# Substitutions in a minibinder against a Mucilaginibacter nuclear transport factor 2 family protein

Target sequence: MKDQIIETLTALFKGADERDWAKVKNTLAENVELDYSSMTGNPASLVSSENIITAWRGFLPGFDKTQHQLTDFYVMQNGSAAHVHYYGKADHFISDELWIVEGTYDTELIETDGKWIITKHKLNLIKQDGNMDLPAQAVARVSEQRN

Starting binder sequence: SKEEFLRELDESFDRLLERHRREGGSASQLSSAAAMSFIQVIAEHDITEEDVRELAKAFPKMSAKRAEKLAREQQ

Folding the sequences together gives this model.
Amino acid sequence: MKDQIIETLTALFKGADERDWAKVKNTLAENVELDYSSMTGNPASLVSSENIITAWRGFLPGFDKTQHQLTDFYVMQNGSAAHVHYYGKADHFISDELWIVEGTYDTELIETDGKWIITKHKLNLIKQDGNMDLPAQAVARVSEQRN
Amino acid sequence: SKEEFLRELDESFDRLLERHRREGGSASQLSSAAAMSFIQVIAEHDITEEDVRELAKAFPKMSAKRAEKLAREQQ
């Protein structure tokens, strides 16, 4: 049961790193409360899984490679609901340039039909390192791609 | 709509600029935050991938406007 919860979280980030959007979508509820306010300053909002994928497809492929490392999972399960606090380090590469984001996550999941799916996803930014212009470059690179 | 997207993005960049002024953030940190805000605003709107590519062309000018303003203030 807890293994399935951690597997859903792992699949989300591995799907993103592999650009496997079906894998990403399978981890998400139809609507998800997304909270990246610690980085963006924008309040949390409820968004569709389709819109999350559209947004990530417009960004992540602009990096030559991304790699998320997740550790220190603390699972708080209550019946068919779970809250997980965990640590993540994201490495983003364009050629020899690197942008690193480190933080913790607070992700909430529900169990539906024997499957754990994400309903809330919050980044708690700890630090950034490397080339801070790299995410802007990634956006530009995707905007220049055909199709 | 694209008009609503650009208005919300513009407001978001103004909030980022004010936050960085208050907290002493660098123009470099503003750049990464602005890119992530762009991605978040995309997720909040029903727009196509083609529209995202088109809107991404406006993003650098909007972001640079705030970065230049912050840099001048820090001189």
């Amino acid at each position: 049961m807890k293994d399935q919860i951690i597997e859903t979280l792992t699949a989300l980030f591995k799907g993103a790193d592999e650009r496997d959007w079906a894998k990403v979508k399978n981890t998400l509820a139809e609507n998800v409360e997304l909270d990246y306010s610690s980085m963006t300053g924008n309040p949390a909002s409820l968004v569709s899984s389709e819109n999350i994928i559209t947004a990530w497809r417009g960004f992540l492929p602009g990096f030559d490679k991304t790699q998320h490392q997740l550790t220190d999972f603390y699972v708080m399960q209550n019946g068919s609901a779970a809250h997980v606090h965990y640590y993540g380090k994201a490495d983003h590469f364009i050629s020899d340039e690197l942008w690193i984001v480190e933080g913790t996550y607070d992700t909430e999941l529900i169990e539906t039909d024997g499957k754990w799916i994400i309903t809330k996803h919050k980044l708690n930014l700890i630090k950034q390192d490397g080339n801070m212009d790299l995410p802007a470059q990634a956006v530009a690179r995707v905007s220049e791609q055909r199709n | 709509s694209k008009e609503e997207f650009l208005r919300e993005l513009d407001e978001s960049f103004d909030r980022l600029l004010e936050r960085h002024r208050r907290e002493g953030g660098s123009a470099s940190q503003l750049s990464s935050a602005a890119a992530m805000s762009f991605i978040q605003v995309i997720a909040e709107h029903d727009i196509t991938e083609e529209d995202v590519r088109e809107l991404a062309k406006a993003f650098p000018k909007m972001s640079a406007k705030r970065a230049e303003k912050l840099a001048r203030e820090q001189q």

The binder has 75 residues in three helices. Its second helix lies across a largely nonpolar target surface that includes Tyr36, Met39, Ala55, Phe59, Trp99 and Met132. The first helix meets the target around Thr40 and Asn42, while the third reaches target Arg57 and the helix bearing Val139 and Ser143.

All structures and binding effects here are model predictions, not experimental findings. Each design is built on the current lead and compared with it, beginning with the starting binder.

## Design 1: alanine 56 to lysine

Ala56, in the binder's third helix, grazes target Val139 and Ser143. With lysine there, the design ranks far lower and is dropped. Lys56 packs against target Gly58 and Val139 and hydrogen bonds to the Gly58 backbone, but binder contacts with target Thr54, Arg57 and Ser143 disappear. The long side chain probably displaces its neighbors.

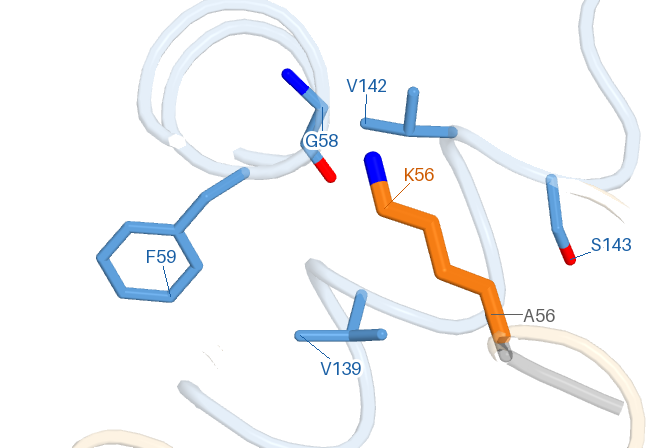
Alanine 56 to lysine near target Gly58, Val139 and Ser143, with the old side chain gray, the new one orange and target residues blue. Each close-up shows one of several predicted models, with close polar atoms joined by dashes; a bond that most other predictions lack is treated as absent in the text.

## Design 2: serine 32 to alanine

In the second helix, Ser32 packs against target Trp99 and Met132, hydrogen bonds to Gln128 and shares a backbone hydrogen bond with Met132. Alanine scores about level, so serine stays. Only the Met132 packing survives, and binder Ser31 loses its bond to target Asp133. These polar contacts may do little more than repay the cost of shedding water.

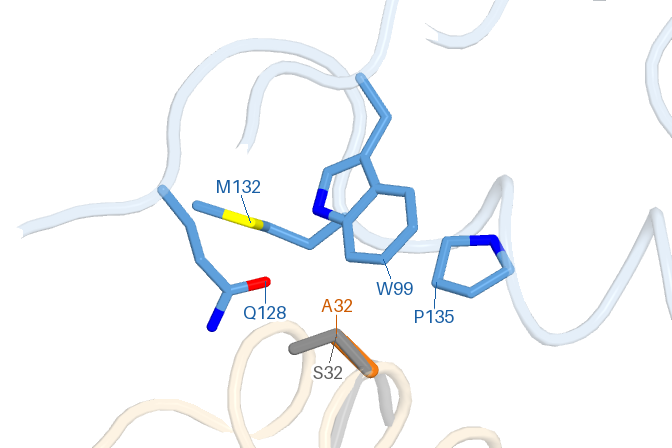
Serine 32 to alanine beside target Trp99, Gln128 and Met132.

## Design 3: leucine 16 to phenylalanine, methionine 36 to arginine

Leu16 in the first helix rests on target Thr40, and Met36 in the second sits among target Tyr36, Met39, Phe59 and Trp99. The pair is computed to be strongly unfavorable and is discarded. No reliable binding arrangement emerges. Burying arginine's charge in a nonpolar pocket is a plausible cause, though the bulkier Phe16 may contribute.

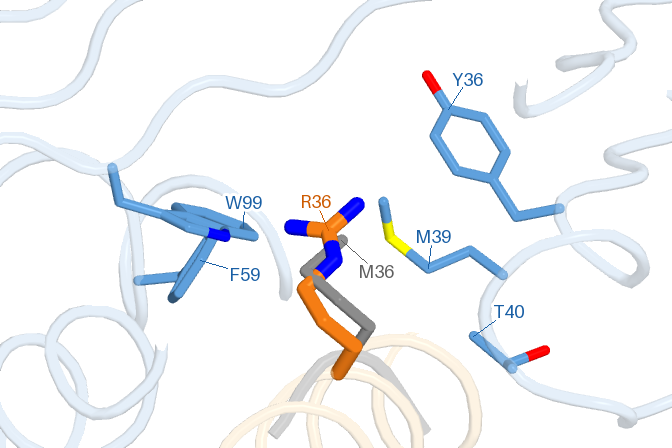
Methionine 36 to arginine among target Tyr36, Met39, Phe59 and Trp99.

## Design 4: valine 41 to isoleucine, valine 52 to alanine

Val41 in the second helix brushes target Asn42, while Val52 in the third skims target Thr54 and Gly58. The ranking hardly moves, and neither substitution is kept. Ile41 remains marginal and Ala52 has no lasting contact. Elsewhere, packing gained on target Val47, Met132 and Val139 comes with a loss at Thr54. Both positions appear peripheral.

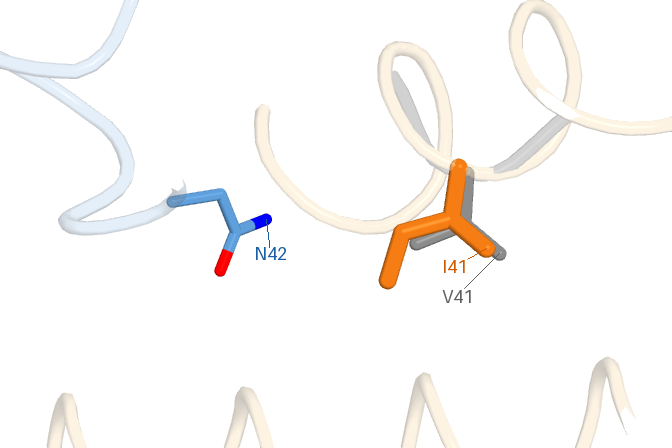
Valine 41 to isoleucine next to target Asn42.

## Design 5: leucine 16 to arginine, arginine 53 to lysine

Leu16 contacts target Thr40, and Arg53 in the third helix lies against target Ser143. This design scores below the current lead and is set aside. Lys53 still reaches Ser143, but Arg16 only grazes target Met39 and Thr40. Binder Ser37 trades its bond to target Asn42 for one to the Thr40 backbone, and packing on Thr54 and Val139 is lost. A looser fit may be responsible, through either substitution.

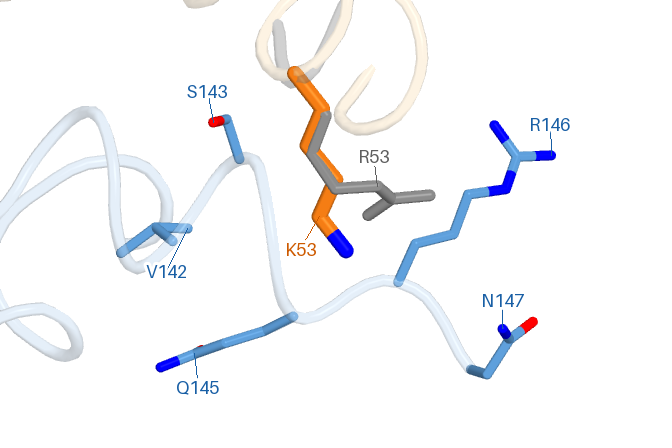
Arginine 53 to lysine near target Val142, Ser143 and Arg146.

## Design 6: glutamate 49 to serine

Glu49, in the third helix, packs against target Arg57 and forms a salt bridge with it. Serine leaves the ranking essentially unchanged and is not adopted. Ser49 has only a faint contact with target Thr54. The salt bridge seems dispensable, perhaps because water competes for both charges.

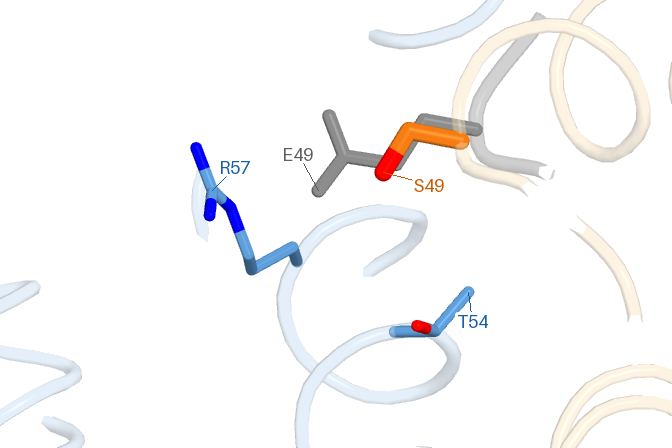
Glutamate 49 to serine near target Thr54 and Arg57.

## Design 7: methionine 36 to tryptophan

Met36 occupies the pocket lined by target Tyr36, Met39, Phe59 and Trp99. Tryptophan is computed to be roughly neutral, and methionine remains. The ring exchanges target Phe59 for Leu123, while neighboring binder residues lose hydrogen bonds to target Asn42, Met132 and Asp133. The pocket apparently accepts a larger nonpolar group at some cost to its surroundings.

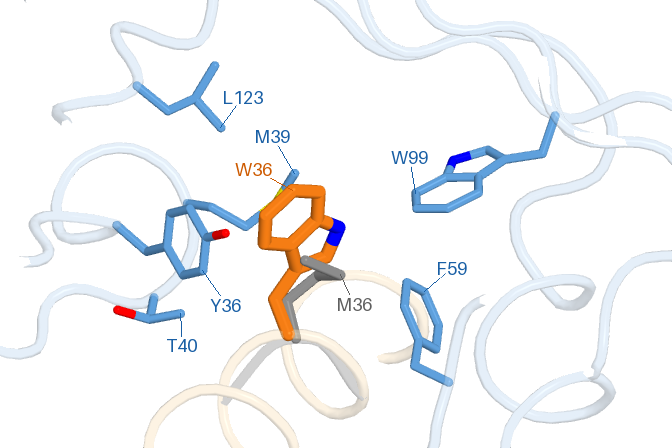
Methionine 36 to tryptophan among target Tyr36, Met39, Trp99 and Leu123.

## Design 8: leucine 16 to arginine, arginine 19 to glutamate, serine 28 to aspartate, arginine 53 to tyrosine

Leu16 touches target Thr40, and Arg19 bonds to the backbone of target Ser37. Ser28 and Arg53 pack on target Met132 and Ser143, respectively. The combination ranks far lower and goes no further.

Arg16 makes only glancing contacts and Glu19 none that persist. Asp28 stays on Met132, and Tyr53 shifts to target Val142 and Arg146. Binder Met36 also loses target Trp99, and binder Ser37 loses target Asn42. Weaker anchoring of the first two helices could explain the drop, but no single substitution can be blamed.

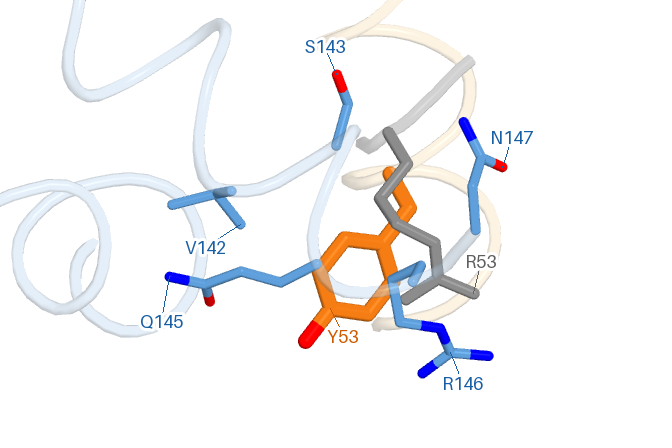
Arginine 53 to tyrosine near target Val142, Ser143 and Arg146.

## Design 9: isoleucine 42 to valine

Ile42, late in the second helix, packs against target Thr54 and Ala55. Valine ranks higher, and this design becomes the current lead. Val42 has the same partners, so the contacts do not explain the gain. A branched side chain one carbon smaller may simply fit more easily against the target helix.

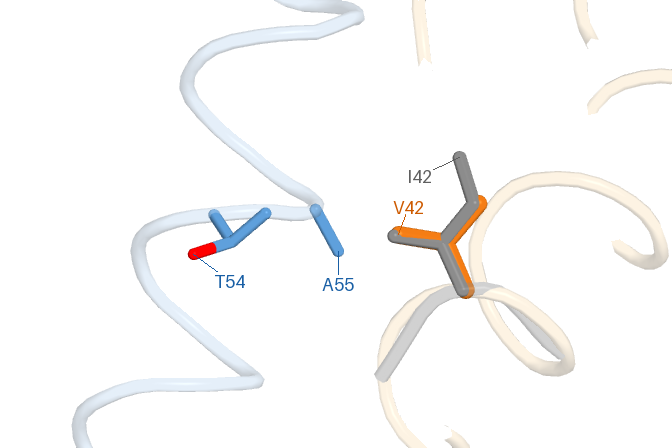
Isoleucine 42 to valine against target Thr54 and Ala55.

## Design 10: aspartate 46 to glutamate, arginine 53 to glutamine

Asp46, in the loop after the second helix, hydrogen bonds to target Asn51. Arg53 now both packs on target Ser143 and bonds to the Gln145 backbone. The pair is computed to be unfavorable and is not retained. Glu46 keeps the Asn51 bond, whereas Gln53 keeps only the packing. Glutamine's shorter reach may matter, although the two effects are not separated.

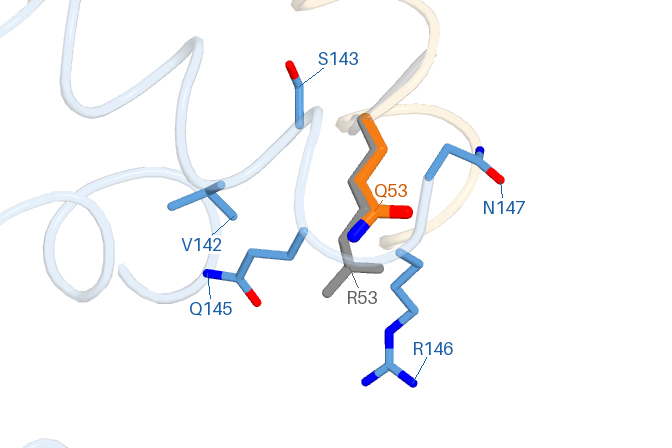
Arginine 53 to glutamine near target Ser143 and Gln145.

## Design 11: alanine 33 to arginine

Ala33 in the second helix makes slight contact with target Met39. The arginine design scores on a par with the current lead, which stands. Arg33 packs on Met39 and hydrogen bonds to the backbones of target Ser38 and Met39. The cost of immobilizing a flexible side chain may offset these additions.

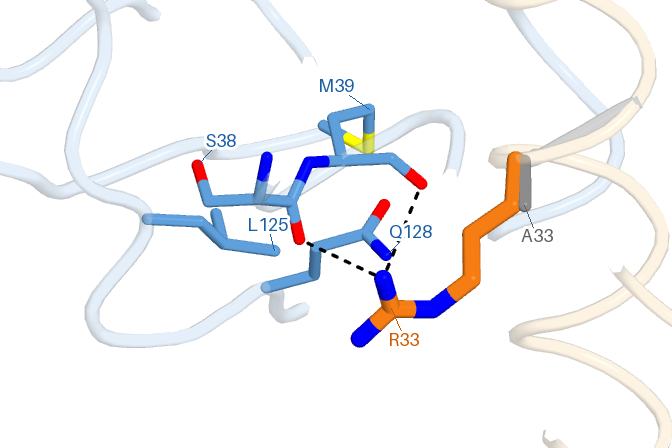
Alanine 33 to arginine beside target Ser38 and Met39.

## Design 12: histidine 45 to tyrosine, glutamate 49 to aspartate

The loop residue His45 bonds through its backbone to target Asn51, and Glu49 pairs with target Arg57. Scoring above the current lead, this design replaces it. Tyr45 preserves the backbone bond, and Asp49 keeps the salt bridge without the packing. Binder Gln40 stops packing on target Asn42. Nothing in these contacts accounts for the improvement, which belongs to the pair.

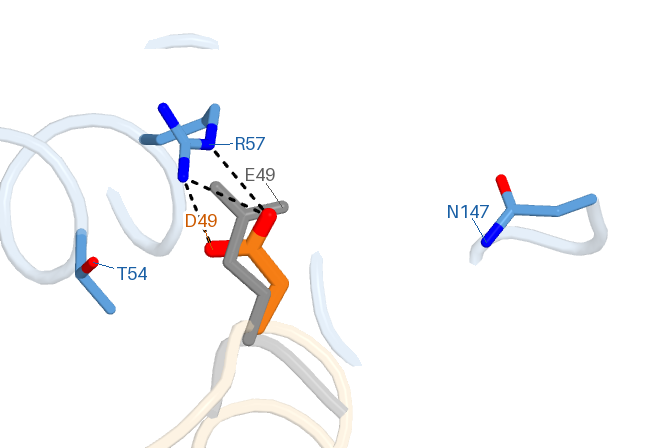
Glutamate 49 to aspartate near target Thr54 and Arg57.

## Design 13: phenylalanine 38 to methionine, aspartate 49 to arginine

Phe38 in the second helix packs on target Val139, and Asp49 holds the salt bridge to target Arg57. The result ranks far lower and is abandoned. The binder cannot be placed with confidence. Since serine was tolerated at 49, losing the bridge seems an insufficient explanation. Repulsion between the arginines, removal of the Phe38 ring, or both could be responsible.

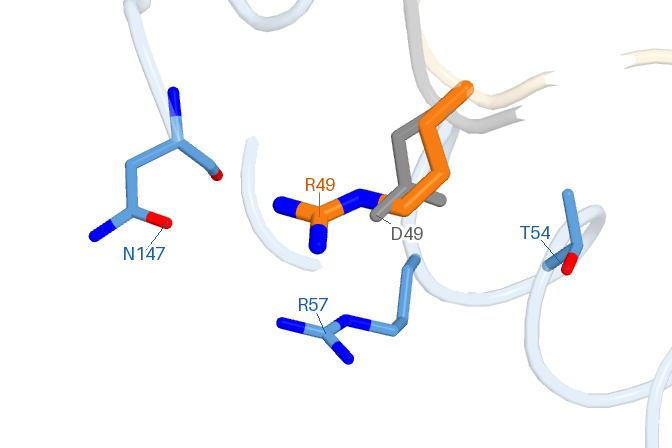
Aspartate 49 to arginine near target Thr54 and Arg57.

## Design 14: alanine 33 to arginine, proline 60 to leucine

Ala33 lightly touches target Met39 and Thr40, while Pro60 in the third helix has no stable target contact. Together the substitutions are computed to be favorable, and both enter the current lead.

Arg33 again bonds to the backbones of target Ser38 and Met39, and Leu60 packs on target Ala136 and Ala140. Nearby contacts rearrange, with binder Phe59 leaving Ala136 and binder Arg19 losing a bond to the target backbone. Arg33 alone was neutral in an earlier lead, which hints that covering the alanines helps, but Leu60 is untested by itself.

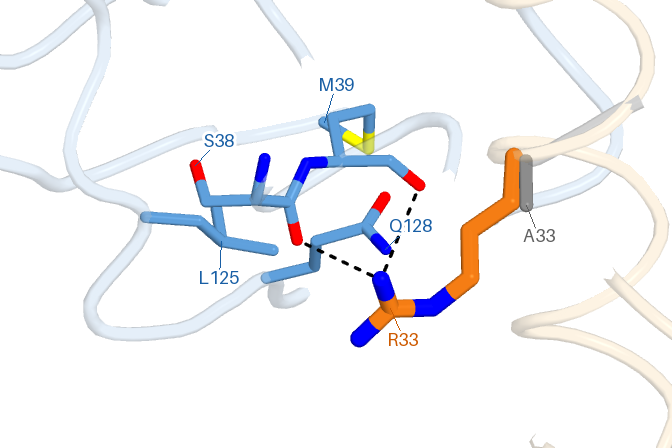
Alanine 33 to arginine next to target Ser38, Met39 and Gln128.

## Design 15: alanine 43 to leucine, glutamate 44 to aspartate

At the end of the second helix, Ala43 packs on target Val47 and bonds through its backbone to target Asn51. Glu44 both packs against and bonds to target Ser45. The design scores below the current lead and is passed over.

Leu43 adds contacts with target Leu34, Ile52 and Ala55, while Asp44 retains only its hydrogen bond. Farther away, binder Arg15 loses target Asn42 and binder Ser32 loses target Trp99. The larger leucine may lever the helix out of position, or the shorter aspartate may fit less well.

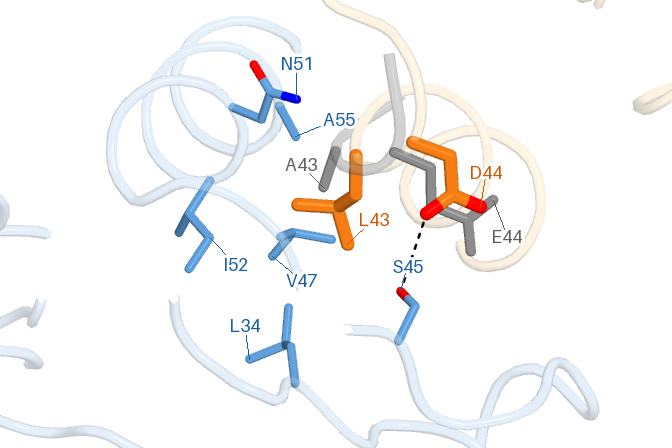
Alanine 43 to leucine and glutamate 44 to aspartate near target Leu34, Ser45, Val47 and Ile52.

## Design 16: serine 28 to isoleucine, serine 31 to glycine, aspartate 46 to glycine, arginine 53 to leucine

Ser28 and Asp46 now just brush target Met132 and Asn51, respectively, and Ser31 bonds to target Asp133. Arg53 packs on target Val142 and Ser143 and bonds to the Gln145 backbone. This set is computed to be strongly unfavorable and is left behind. It yields no dependable model of the complex. Polar groups vanish at all four positions, and glycine may destabilize the second helix, but the causes cannot be disentangled.

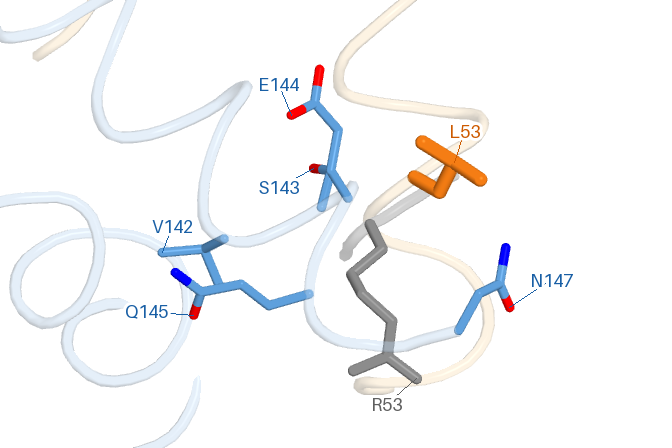
Arginine 53 to leucine near target Val142, Ser143 and Gln145.

## Design 17: histidine 20 to alanine, isoleucine 39 to valine, isoleucine 47 to phenylalanine, alanine 58 to valine

Ile39 in the second helix packs on target Ala55 and Phe59, and Ile47 in the loop grazes target Thr54. His20 and Ala58, in the first and third helices, make no persistent target contact. The design ranks higher and takes over as the current lead.

Each new residue repeats its predecessor's contacts, or lack of them. Elsewhere, binder Ser28 and Gln40 gain bonds to target Asp133 and Asn42, and binder Phe59 packs on target Val139, while binder Ser32 leaves target Pro135. The set may subtly reseat the helices, and no member can claim the gain alone.

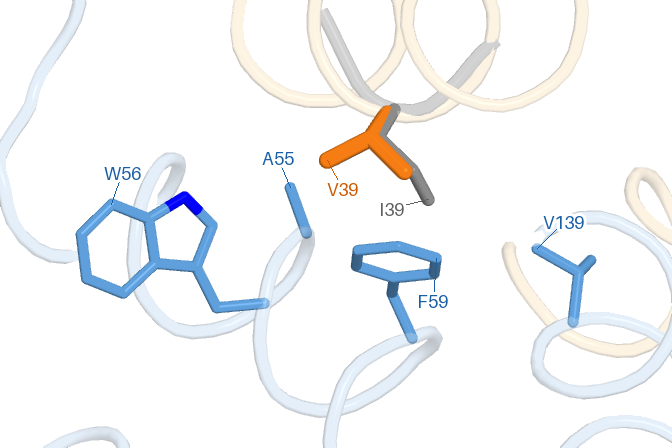
Isoleucine 39 to valine against target Ala55 and Phe59.

## The resulting binder

Design 17 is the best overall. It ranks far higher than the starting binder and has a confidently predicted interface. It carries Ala20, Arg33, Val39, Val42, Tyr45, Phe47, Asp49, Val58 and Leu60.

Final binder sequence: SKEEFLRELDESFDRLLERARREGGSASQLSSRAAMSFVQVVAEYDFTDEDVRELAKVFLKMSAKRAEKLAREQQ

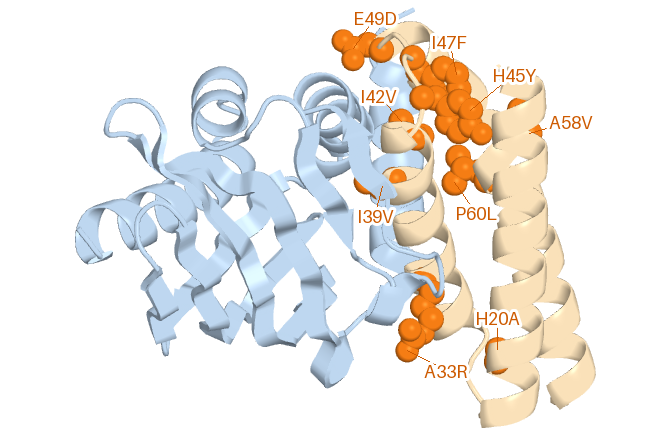
The whole final complex, with the target pale blue, the binder pale orange and side chains that differ from the start as orange spheres.

## What this target wants from a binder

The predictions favor a closely seated second helix. Binder position 36 suits methionine or tryptophan in the pocket formed by target Tyr36, Met39, Phe59 and Trp99. Compact side chains line the target surface around Ala55 and Val47: valine at binder positions 39 and 42 and alanine at 43, with only Val42 shown to help alone. Binder Phe38, Phe59 and Leu60 supply nonpolar cover for target Ala136, Val139 and Ala140.

Around this core, the best model uses binder Ser12, Arg15, Ser37 and Gln40 to hydrogen bond to target Asn42, and binder Arg33 to reach the target backbone. Binder Leu16 and Arg53 are worth keeping, since every design replacing either ranks lower, though always with other substitutions present. Position 49, facing target Arg57, accepts an acid or serine.

The predictions argue against lysine at binder position 56 and, less certainly, against arginine at 36 or 49 and leucine at 43. They favor side chains that leave neighboring contacts intact over those that simply touch more of the target.